A binder for this site on a PRC-barrel domain-containing protein from Alphaproteobacteria has to handle two kinds of chemistry: a glycine-rich loop bearing hydrophobic side chains, and nearby surfaces where arginines mingle with acidic residues. All structures here are computer models, and the binding effects are predictions from scoring them, not measurements.

Target sequence: MTDVMAKPHQLIASDRVEGTAVRRPNGDRIGHIERLMIDKVTGKVSYAILSFGGFLGMGTNLLPLPWARLTYNTRFEAYQLDIDDEELRHAPSFRADKDFDWGDRSQEAELHRYYGIPPYWGGF

Starting minibinder: GKYFEQLKEHAEEEVDEMKKELEELGISGKGLVPYFLNENGRYLEFYFNVDKDRFEVKLGELPNSSDEIDFESDDLDETVEFVDEQLEEMLQ

Predicted starting complex, target first:
Amino acid sequence: MTDVMAKPHQLIASDRVEGTAVRRPNGDRIGHIERLMIDKVTGKVSYAILSFGGFLGMGTNLLPLPWARLTYNTRFEAYQLDIDDEELRHAPSFRADKDFDWGDRSQEAELHRYYGIPPYWGGF
Amino acid sequence: GKYFEQLKEHAEEEVDEMKKELEELGISGKGLVPYFLNENGRYLEFYFNVDKDRFEVKLGELPNSSDEIDFESDDLDETVEFVDEQLEEMLQ
């Protein structure tokens, strides 16, 4: 893809974050960003939803990732996630045909505990 | 078996996309073709390793997981046949 913006910058449009690959530091492709969960009061990104796996539209796995676990790698043109196979296998996930219960703070707290990221709402 | 044709088509598409991305970016690695986990914690990970030009399959059951490769081959049809057999068992 030709970048029509001539000068580098630190911003990315939210609709271009969607579909961006997620890779390990060694380049292995894990999946892509399905969507962002943005705190509607503060405007900050709380989670990226990683899409990986699945077959025939069934069993697509969605992983909510605290934003702090991701960094952008300009060489890869992708978000980088340093996650080993065991951490990925055990990660809290949900199926694409069912939503994560964002109204249940205990599920969010478990997610932050799993990844070792302080909650954005405090009281962790 | 039951999933062979659809799994092969899916794998071909993912492998083609993976090779295109790696060529465009000048990087190497591997990528997950499908990942499947059933209610009993049994999982199947089907990878294409671009560096080796080989397919790799890992099987297991959480919470006990292993990085051992349970099947590998440079032939897509052979690999898809193996994966199809495992999925039929896992989805009973």
């Amino acid at each position: 893809m030709t970048d029509v913006m001539a000068k580098p910058h630190q911003l990315i449009a939210s609709d271009r974050v969607e579909g961006t690959a997620v890779r390990r530091p060694n380049g292995d492709r894990i999946g892509h960003i399905e969507r962002l969960m943005i705190d509607k009061v503060t405007g900050k990104v709380s989670y990226a939803i990683l899409s990986f796996g699945g077959f025939l539209g069934m069993g697509t796995n969605l992983l909510p990732l605290p934003w702090a676990r991701l960094t952008y790698n300009t060489r890869f043109e992708a978000y980088q996630l340093d996650i080993d196979d065991e951490e990925l296998r055990h990660a809290p996930s949900f199926r694409a045909d069912k939503d994560f219960d964002w109204g249940d703070r205990s599920q969010e707290a478990e997610l932050h505990r799993y990844y070792g990221i302080p909650p954005y709402w405090g009281g962790f | 078996g039951k999933y062979f044709e659809q799994l092969k088509e899916h794998a071909e598409e993912e492998v083609d996309e993976m090779k295109k991305e790696l060529e465009e970016l000048g990087i190497s690695g591997k990528g997950l073709v499908p990942y499947f986990l059933n209610e009993n914690g049994r999982y199947l990970e089907f990878y294409f390793n671009v560096d080796k030009d080989r397919f790799e399959v890992k099987l297991g059951e959480l919470p006990n997981s292993s990085d051992e490769i349970d099947f590998e081959s440079d032939d897509l049809d052979e690999t898809v046949e193996f994966v199809d057999e495992q999925l039929e068992e896992m989805l009973q």

Each candidate makes its changes to the binder and is compared with the running best, initially the starting design.

## Candidate 1: position 34

Changing proline 34 to methionine improves predicted binding, and the change is kept. In the first strand, proline only grazes target Gly53 and Gly54; methionine packs against target Phe55, and binder Tyr35 gains a backbone hydrogen bond to Gly53. A nonpolar residue without proline's backbone constraints probably suits this strand.

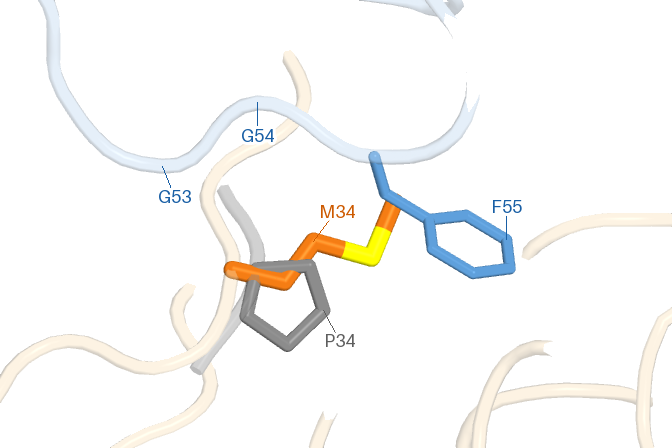
Proline 34 (old, gray) to methionine (new, orange), with target Gly53, Gly54 and Phe55 in blue. Here and below, any dashes link polar atoms that lie close in one sampled model; some don't hold up in repeat predictions, and the text doesn't count them.

## Candidate 2: position 29

Glycine 29 to asparagine ranks lower. Where this loop glycine brushes target Asp28, asparagine packs against Asp28 and Asn26 and hydrogen-bonds to the latter's backbone. The added contacts do not explain the result; the loop may need glycine's flexibility.

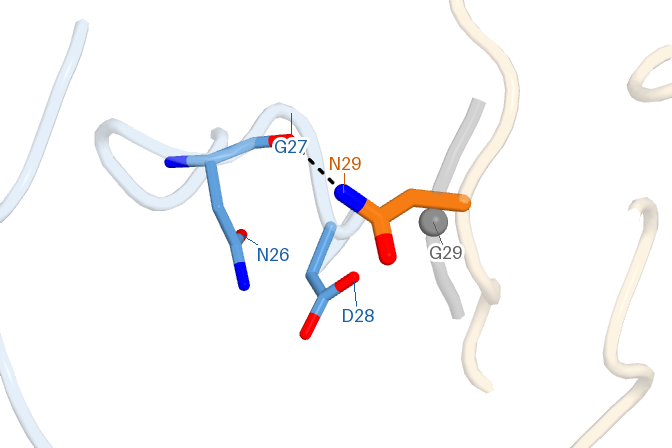
Glycine 29 to asparagine, with target Asn26, Gly27 and Asp28.

## Candidate 3: position 10

With histidine 10 changed to asparagine, predicted binding is weaker. Histidine rests on target Phe55 from the first helix, whereas the smaller asparagine makes no lasting contact. Binder Tyr35 also loses its backbone bond to target Gly53, suggesting a looser hold on that loop.

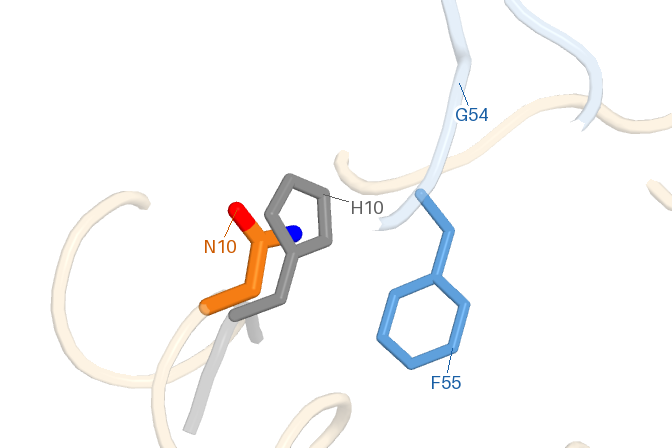
Histidine 10 to asparagine, with target Gly54 and Phe55.

## Candidate 4: position 47

Tyrosine 47 to alanine is computed to be unfavorable. The tyrosine reaches from the second strand to hydrogen-bond with target Asp85. Alanine has neither the length nor the hydroxyl, which likely accounts for the decline.

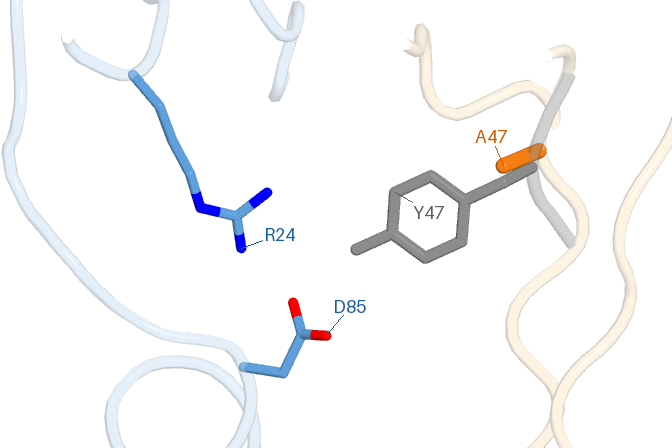
Tyrosine 47 to alanine, with target Arg24 and Asp85.

## Candidate 5: positions 47 and 65

Tyrosine 47 to glutamine, together with serine 65 to phenylalanine, ranks far lower. Glutamine fails to keep the bond to target Asp85. Phenylalanine lies across target Asp85, Glu86, Arg89 and His90, a polar patch the loop serine hardly reaches, while binder Ser66 and Asp67 lose their polar links to Arg89. Either change could be responsible.

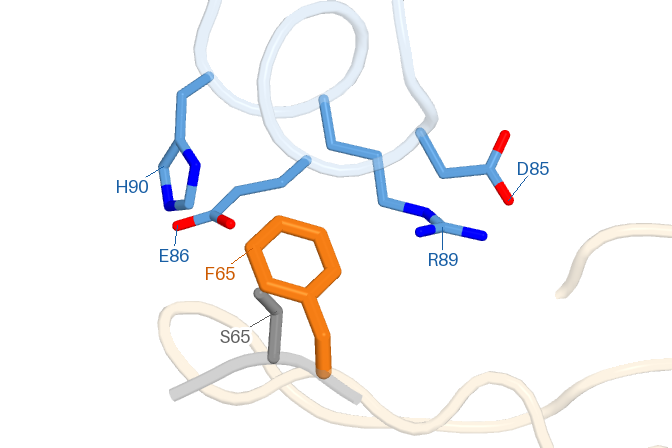
Serine 65 to phenylalanine, with target Asp85, Glu86, Arg89 and His90.

## Candidate 6: position 62

Changing leucine 62 to phenylalanine reduces predicted binding. The loop leucine lies against target Arg89 and His90; phenylalanine keeps only His90, and binder Ser66 loses its backbone bond to Arg89. The ring may be too bulky here.

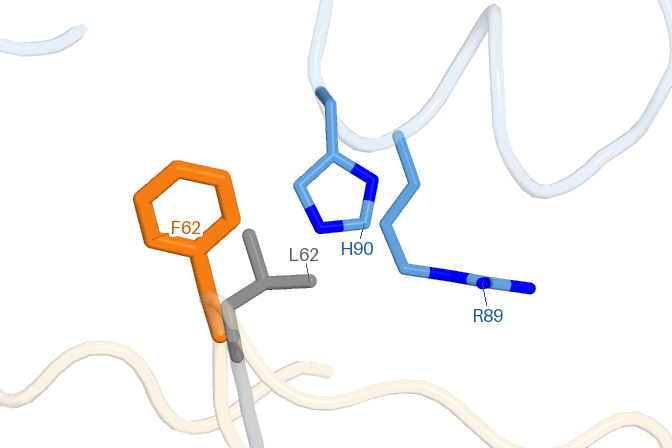
Leucine 62 to phenylalanine, with target Arg89 and His90.

## Candidate 7: positions 3 and 30

Tyrosine 3 to lysine plus lysine 30 to glutamate is inferior by the score. In the first helix, lysine gives up most of tyrosine's packing on target Phe55 and Met58. In the first strand, glutamate preserves the backbone bonds but puts negative charge beside target Asp28. Both are plausible costs.

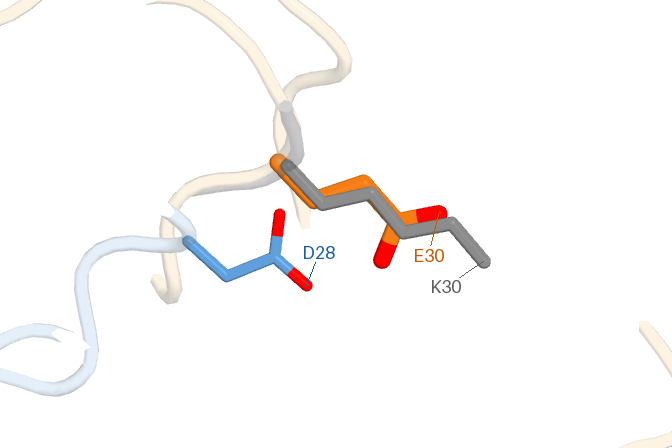
Lysine 30 to glutamate, with target Asp28.

## Candidate 8: position 51

Aspartate 51 to serine leaves predicted binding essentially unchanged, and the running best keeps aspartate. Neither residue makes lasting contact with the target from this loop.

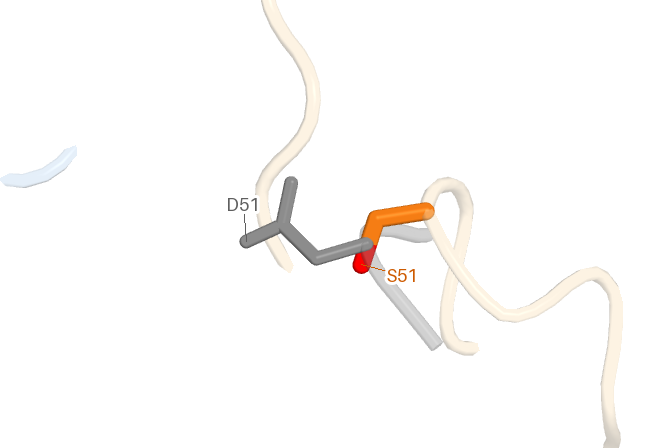
Aspartate 51 to serine, with no target residue close enough to draw.

## Candidate 9: position 34

Methionine 34 to histidine ranks lower. Histidine sits against target Gly53 instead of Phe55, and binder Tyr3 and Phe36 lose contacts with the same loop. A polar ring seems to unsettle this hydrophobic cluster.

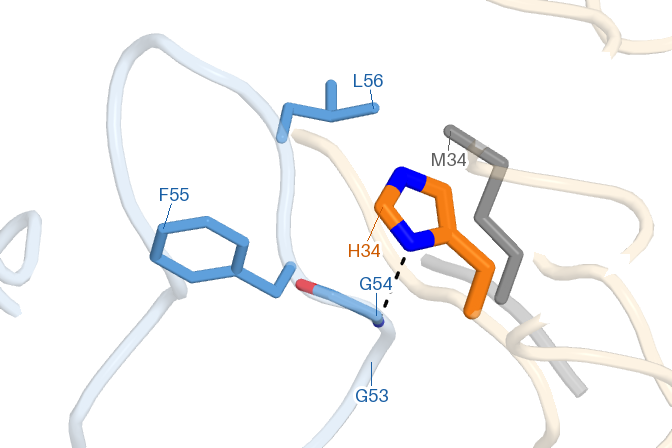
Methionine 34 to histidine, with target Gly53, Gly54, Phe55 and Leu56.

## Candidate 10: position 38

Predicted binding is reduced when asparagine 38 becomes phenylalanine. Neither engages the target steadily from this first-strand position. Binder Leu32 slips off target Gly53, but the contacts offer no clear cause.

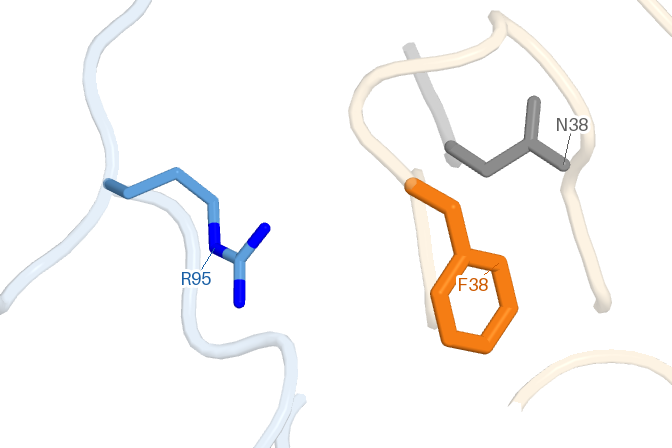
Asparagine 38 to phenylalanine, with target Arg95.

## Candidate 11: position 35

Changing tyrosine 35 to glutamate makes predicted binding much weaker. The first-strand tyrosine packs against target Phe52 and Asn61 and pairs with the Gly53 backbone. Glutamate still touches Phe52 and hydrogen-bonds to Asn61, but the pairing disappears. A carboxylate is probably a poor replacement for a ring beside Phe52.

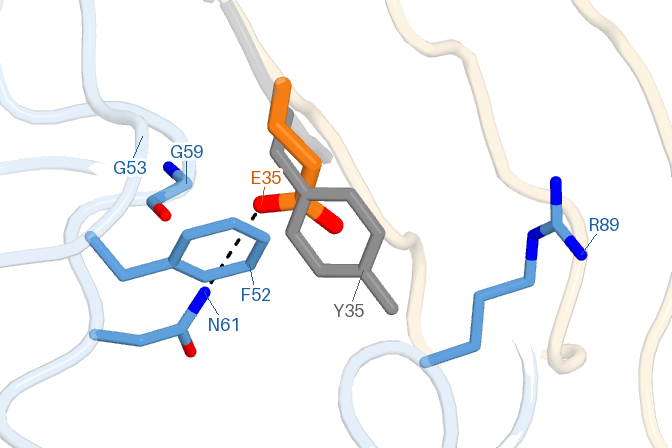
Tyrosine 35 to glutamate, with target Phe52, Gly53, Gly59, Asn61 and Arg89.

## Candidate 12: position 34

Methionine 34 to valine ranks about the same, so methionine stays. Valine only skims target Gly53 and Phe55. This suggests that close packing on Phe55 matters less here than being nonpolar and comfortable in a strand.

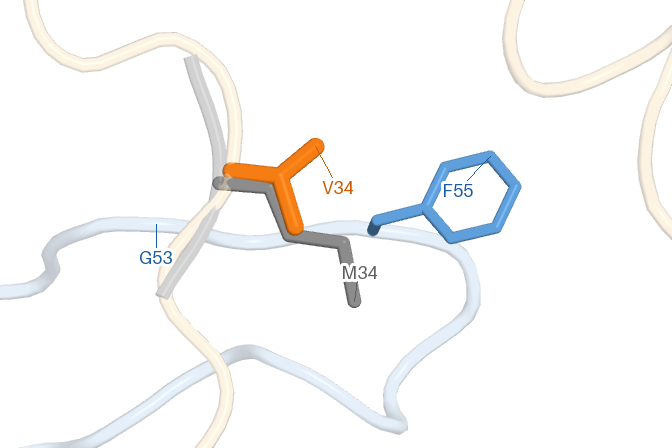
Methionine 34 to valine, with target Gly53 and Phe55.

## Candidate 13: positions 18 and 62

Methionine 18 to leucine with leucine 62 to asparagine ranks higher, and both enter the running best. In the first helix, methionine has no steady partner, while leucine packs against target Arg29, as binder Glu17 now does. Asparagine retains target His90 but releases Arg89, which binder Tyr35 picks up. The credit cannot be assigned to either change alone.

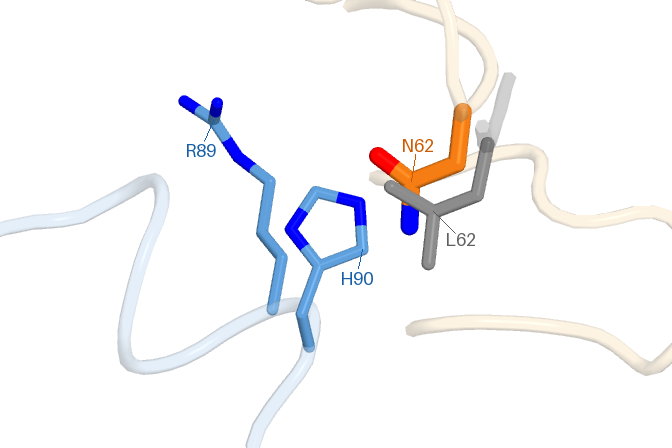
Leucine 62 to asparagine, with target Arg89 and His90.

## Candidate 14: position 32

Leucine 32 to glutamate is computed to be strongly unfavorable. From the first strand, leucine nestles against target Ile30, Phe52 and Gly53. Glutamate keeps Phe52 and the backbone pairing with target Arg29 and hydrogen-bonds to Gly53, but loses Ile30. Burying a charge among hydrophobic groups likely outweighs the new bond.

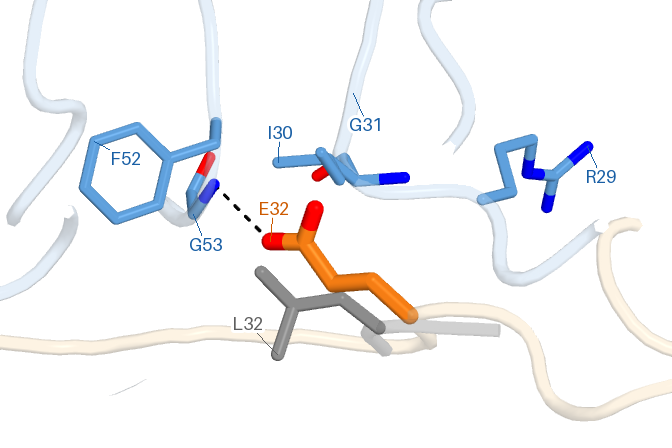
Leucine 32 to glutamate, with target Arg29, Ile30, Gly31, Phe52 and Gly53.

## Candidate 15: position 35

Tyrosine 35 to leucine gives weaker predicted binding. Leucine preserves the backbone bond to target Gly53 but trades packing on target Phe52 and Arg89 for Leu88. Taken with the glutamate result, this suggests that hydrophobicity helps but the broad aromatic ring fits best.

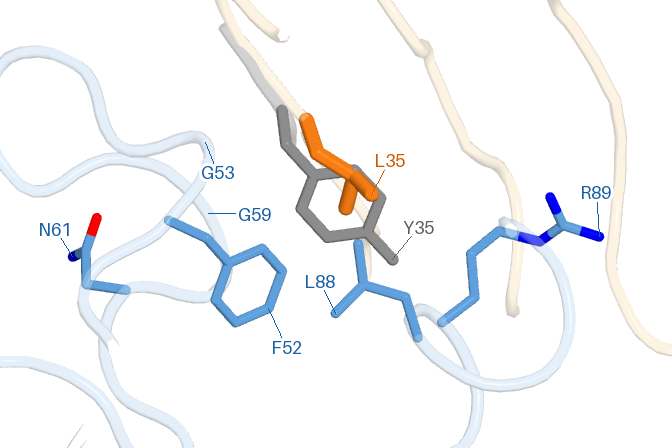
Tyrosine 35 to leucine, with target Phe52, Gly53, Gly59, Asn61, Leu88 and Arg89.

## Candidate 16: positions 10 and 91

Histidine 10 to isoleucine, combined with leucine 91 to tyrosine in the second helix, sharply reduces predicted binding. Each keeps its predecessor's target partner, Phe55 and Met58 respectively. Elsewhere, binder Glu17 loses a salt bridge to target Arg29, and binder Gln6 leaves target Leu56. The new shapes may shift the helices, though their separate effects are unknown.

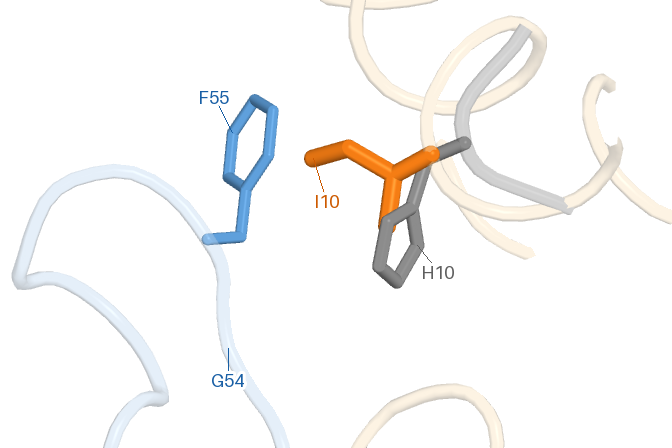
Histidine 10 to isoleucine, with target Gly54 and Phe55.

## Candidate 17: positions 43 and 66

Tyrosine 43 to glutamate along with serine 66 to aspartate is far inferior by the score. The second-strand tyrosine packs against target Arg89, which the loop serine just grazes. Neither acid engages that arginine, and binder Tyr35 loses it too. Lost aromatic packing is a plausible cause, but the pair does not isolate it.

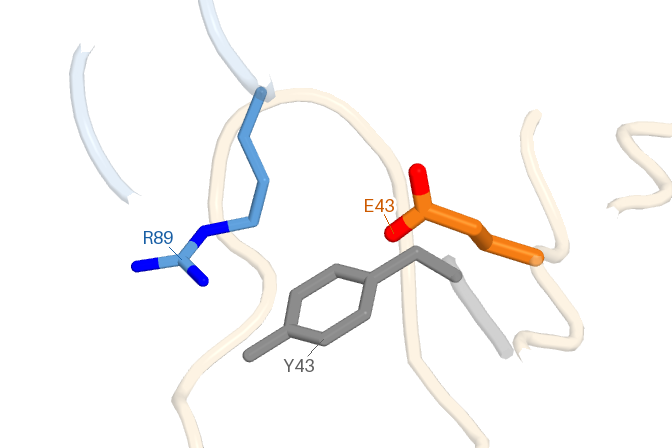
Tyrosine 43 to glutamate, with target Arg89.

## Candidate 18: position 45

Changing glutamate 45 to methionine makes predicted binding stronger, and the change is carried forward. The second-strand glutamate forms a salt bridge with target Arg89 but also presses against the like-charged target Asp85. Methionine packs against both. Relief from repulsion, with nonpolar packing, apparently outweighs the lost bridge.

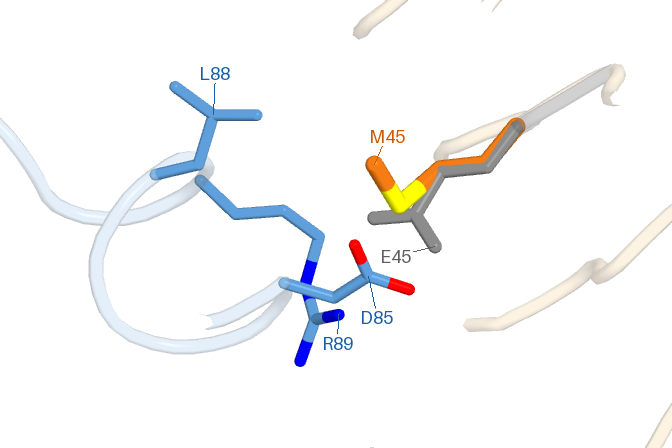
Glutamate 45 to methionine, with target Asp85, Leu88 and Arg89.

## Candidate 19: position 30

Lysine 30 to glutamate, this time alone, ranks lower. Backbone bonds to target Asp28 and Arg29 persist, but binder Ile27 comes away from target Arg23 and Gly27. Repulsion from Asp28 is the likely cause and may also have contributed in candidate 7.

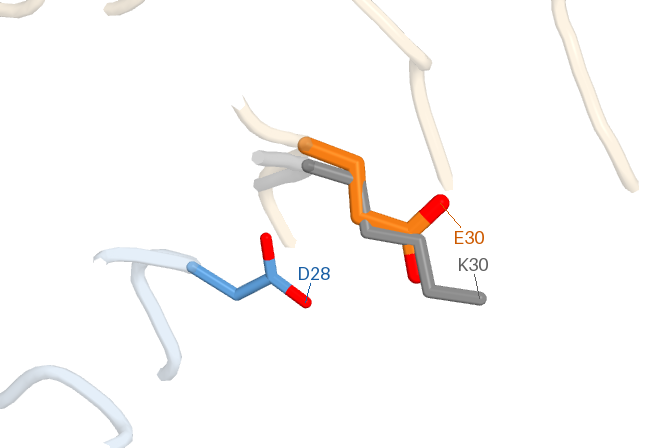
Lysine 30 to glutamate, with target Asp28.

## What the target wants

The overall best is candidate 18, carrying Leu18, Met34, Met45 and Asn62. It ranks far higher than the starting design, and its interface is predicted with confidence.

Final sequence: GKYFEQLKEHAEEEVDELKKELEELGISGKGLVMYFLNENGRYLMFYFNVDKDRFEVKLGENPNSSDEIDFESDDLDETVEFVDEQLEEMLQ

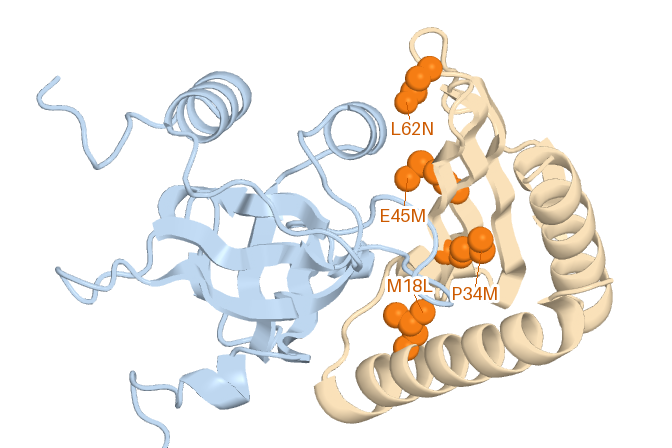
The final complex, with the target pale blue, the binder pale orange and side chains that differ from the start as orange spheres.

The predictions favor a first strand that pairs with the backbone of target Arg29 and Gly53, presenting leucine at binder position 32, methionine or valine at 34, and tyrosine at 35. Binder Tyr3 and His10 help enclose target Phe55, and shortening His10 to asparagine is disfavored.

Around target Asp85 and Arg89, they favor tyrosine at binder position 47 for hydrogen bonding and uncharged packing from Met45 and probably Tyr43. Leu18 and Asn62 are supported only as a pair, and Gly29 is best retained.

The changes to avoid, by these predictions, are acids beside target Phe52, Asp28 or Asp85, proline or histidine at binder position 34, and phenylalanine at 38 or 62. An added hydrogen bond or salt bridge seems worthwhile only when the surrounding charges and packing suit it.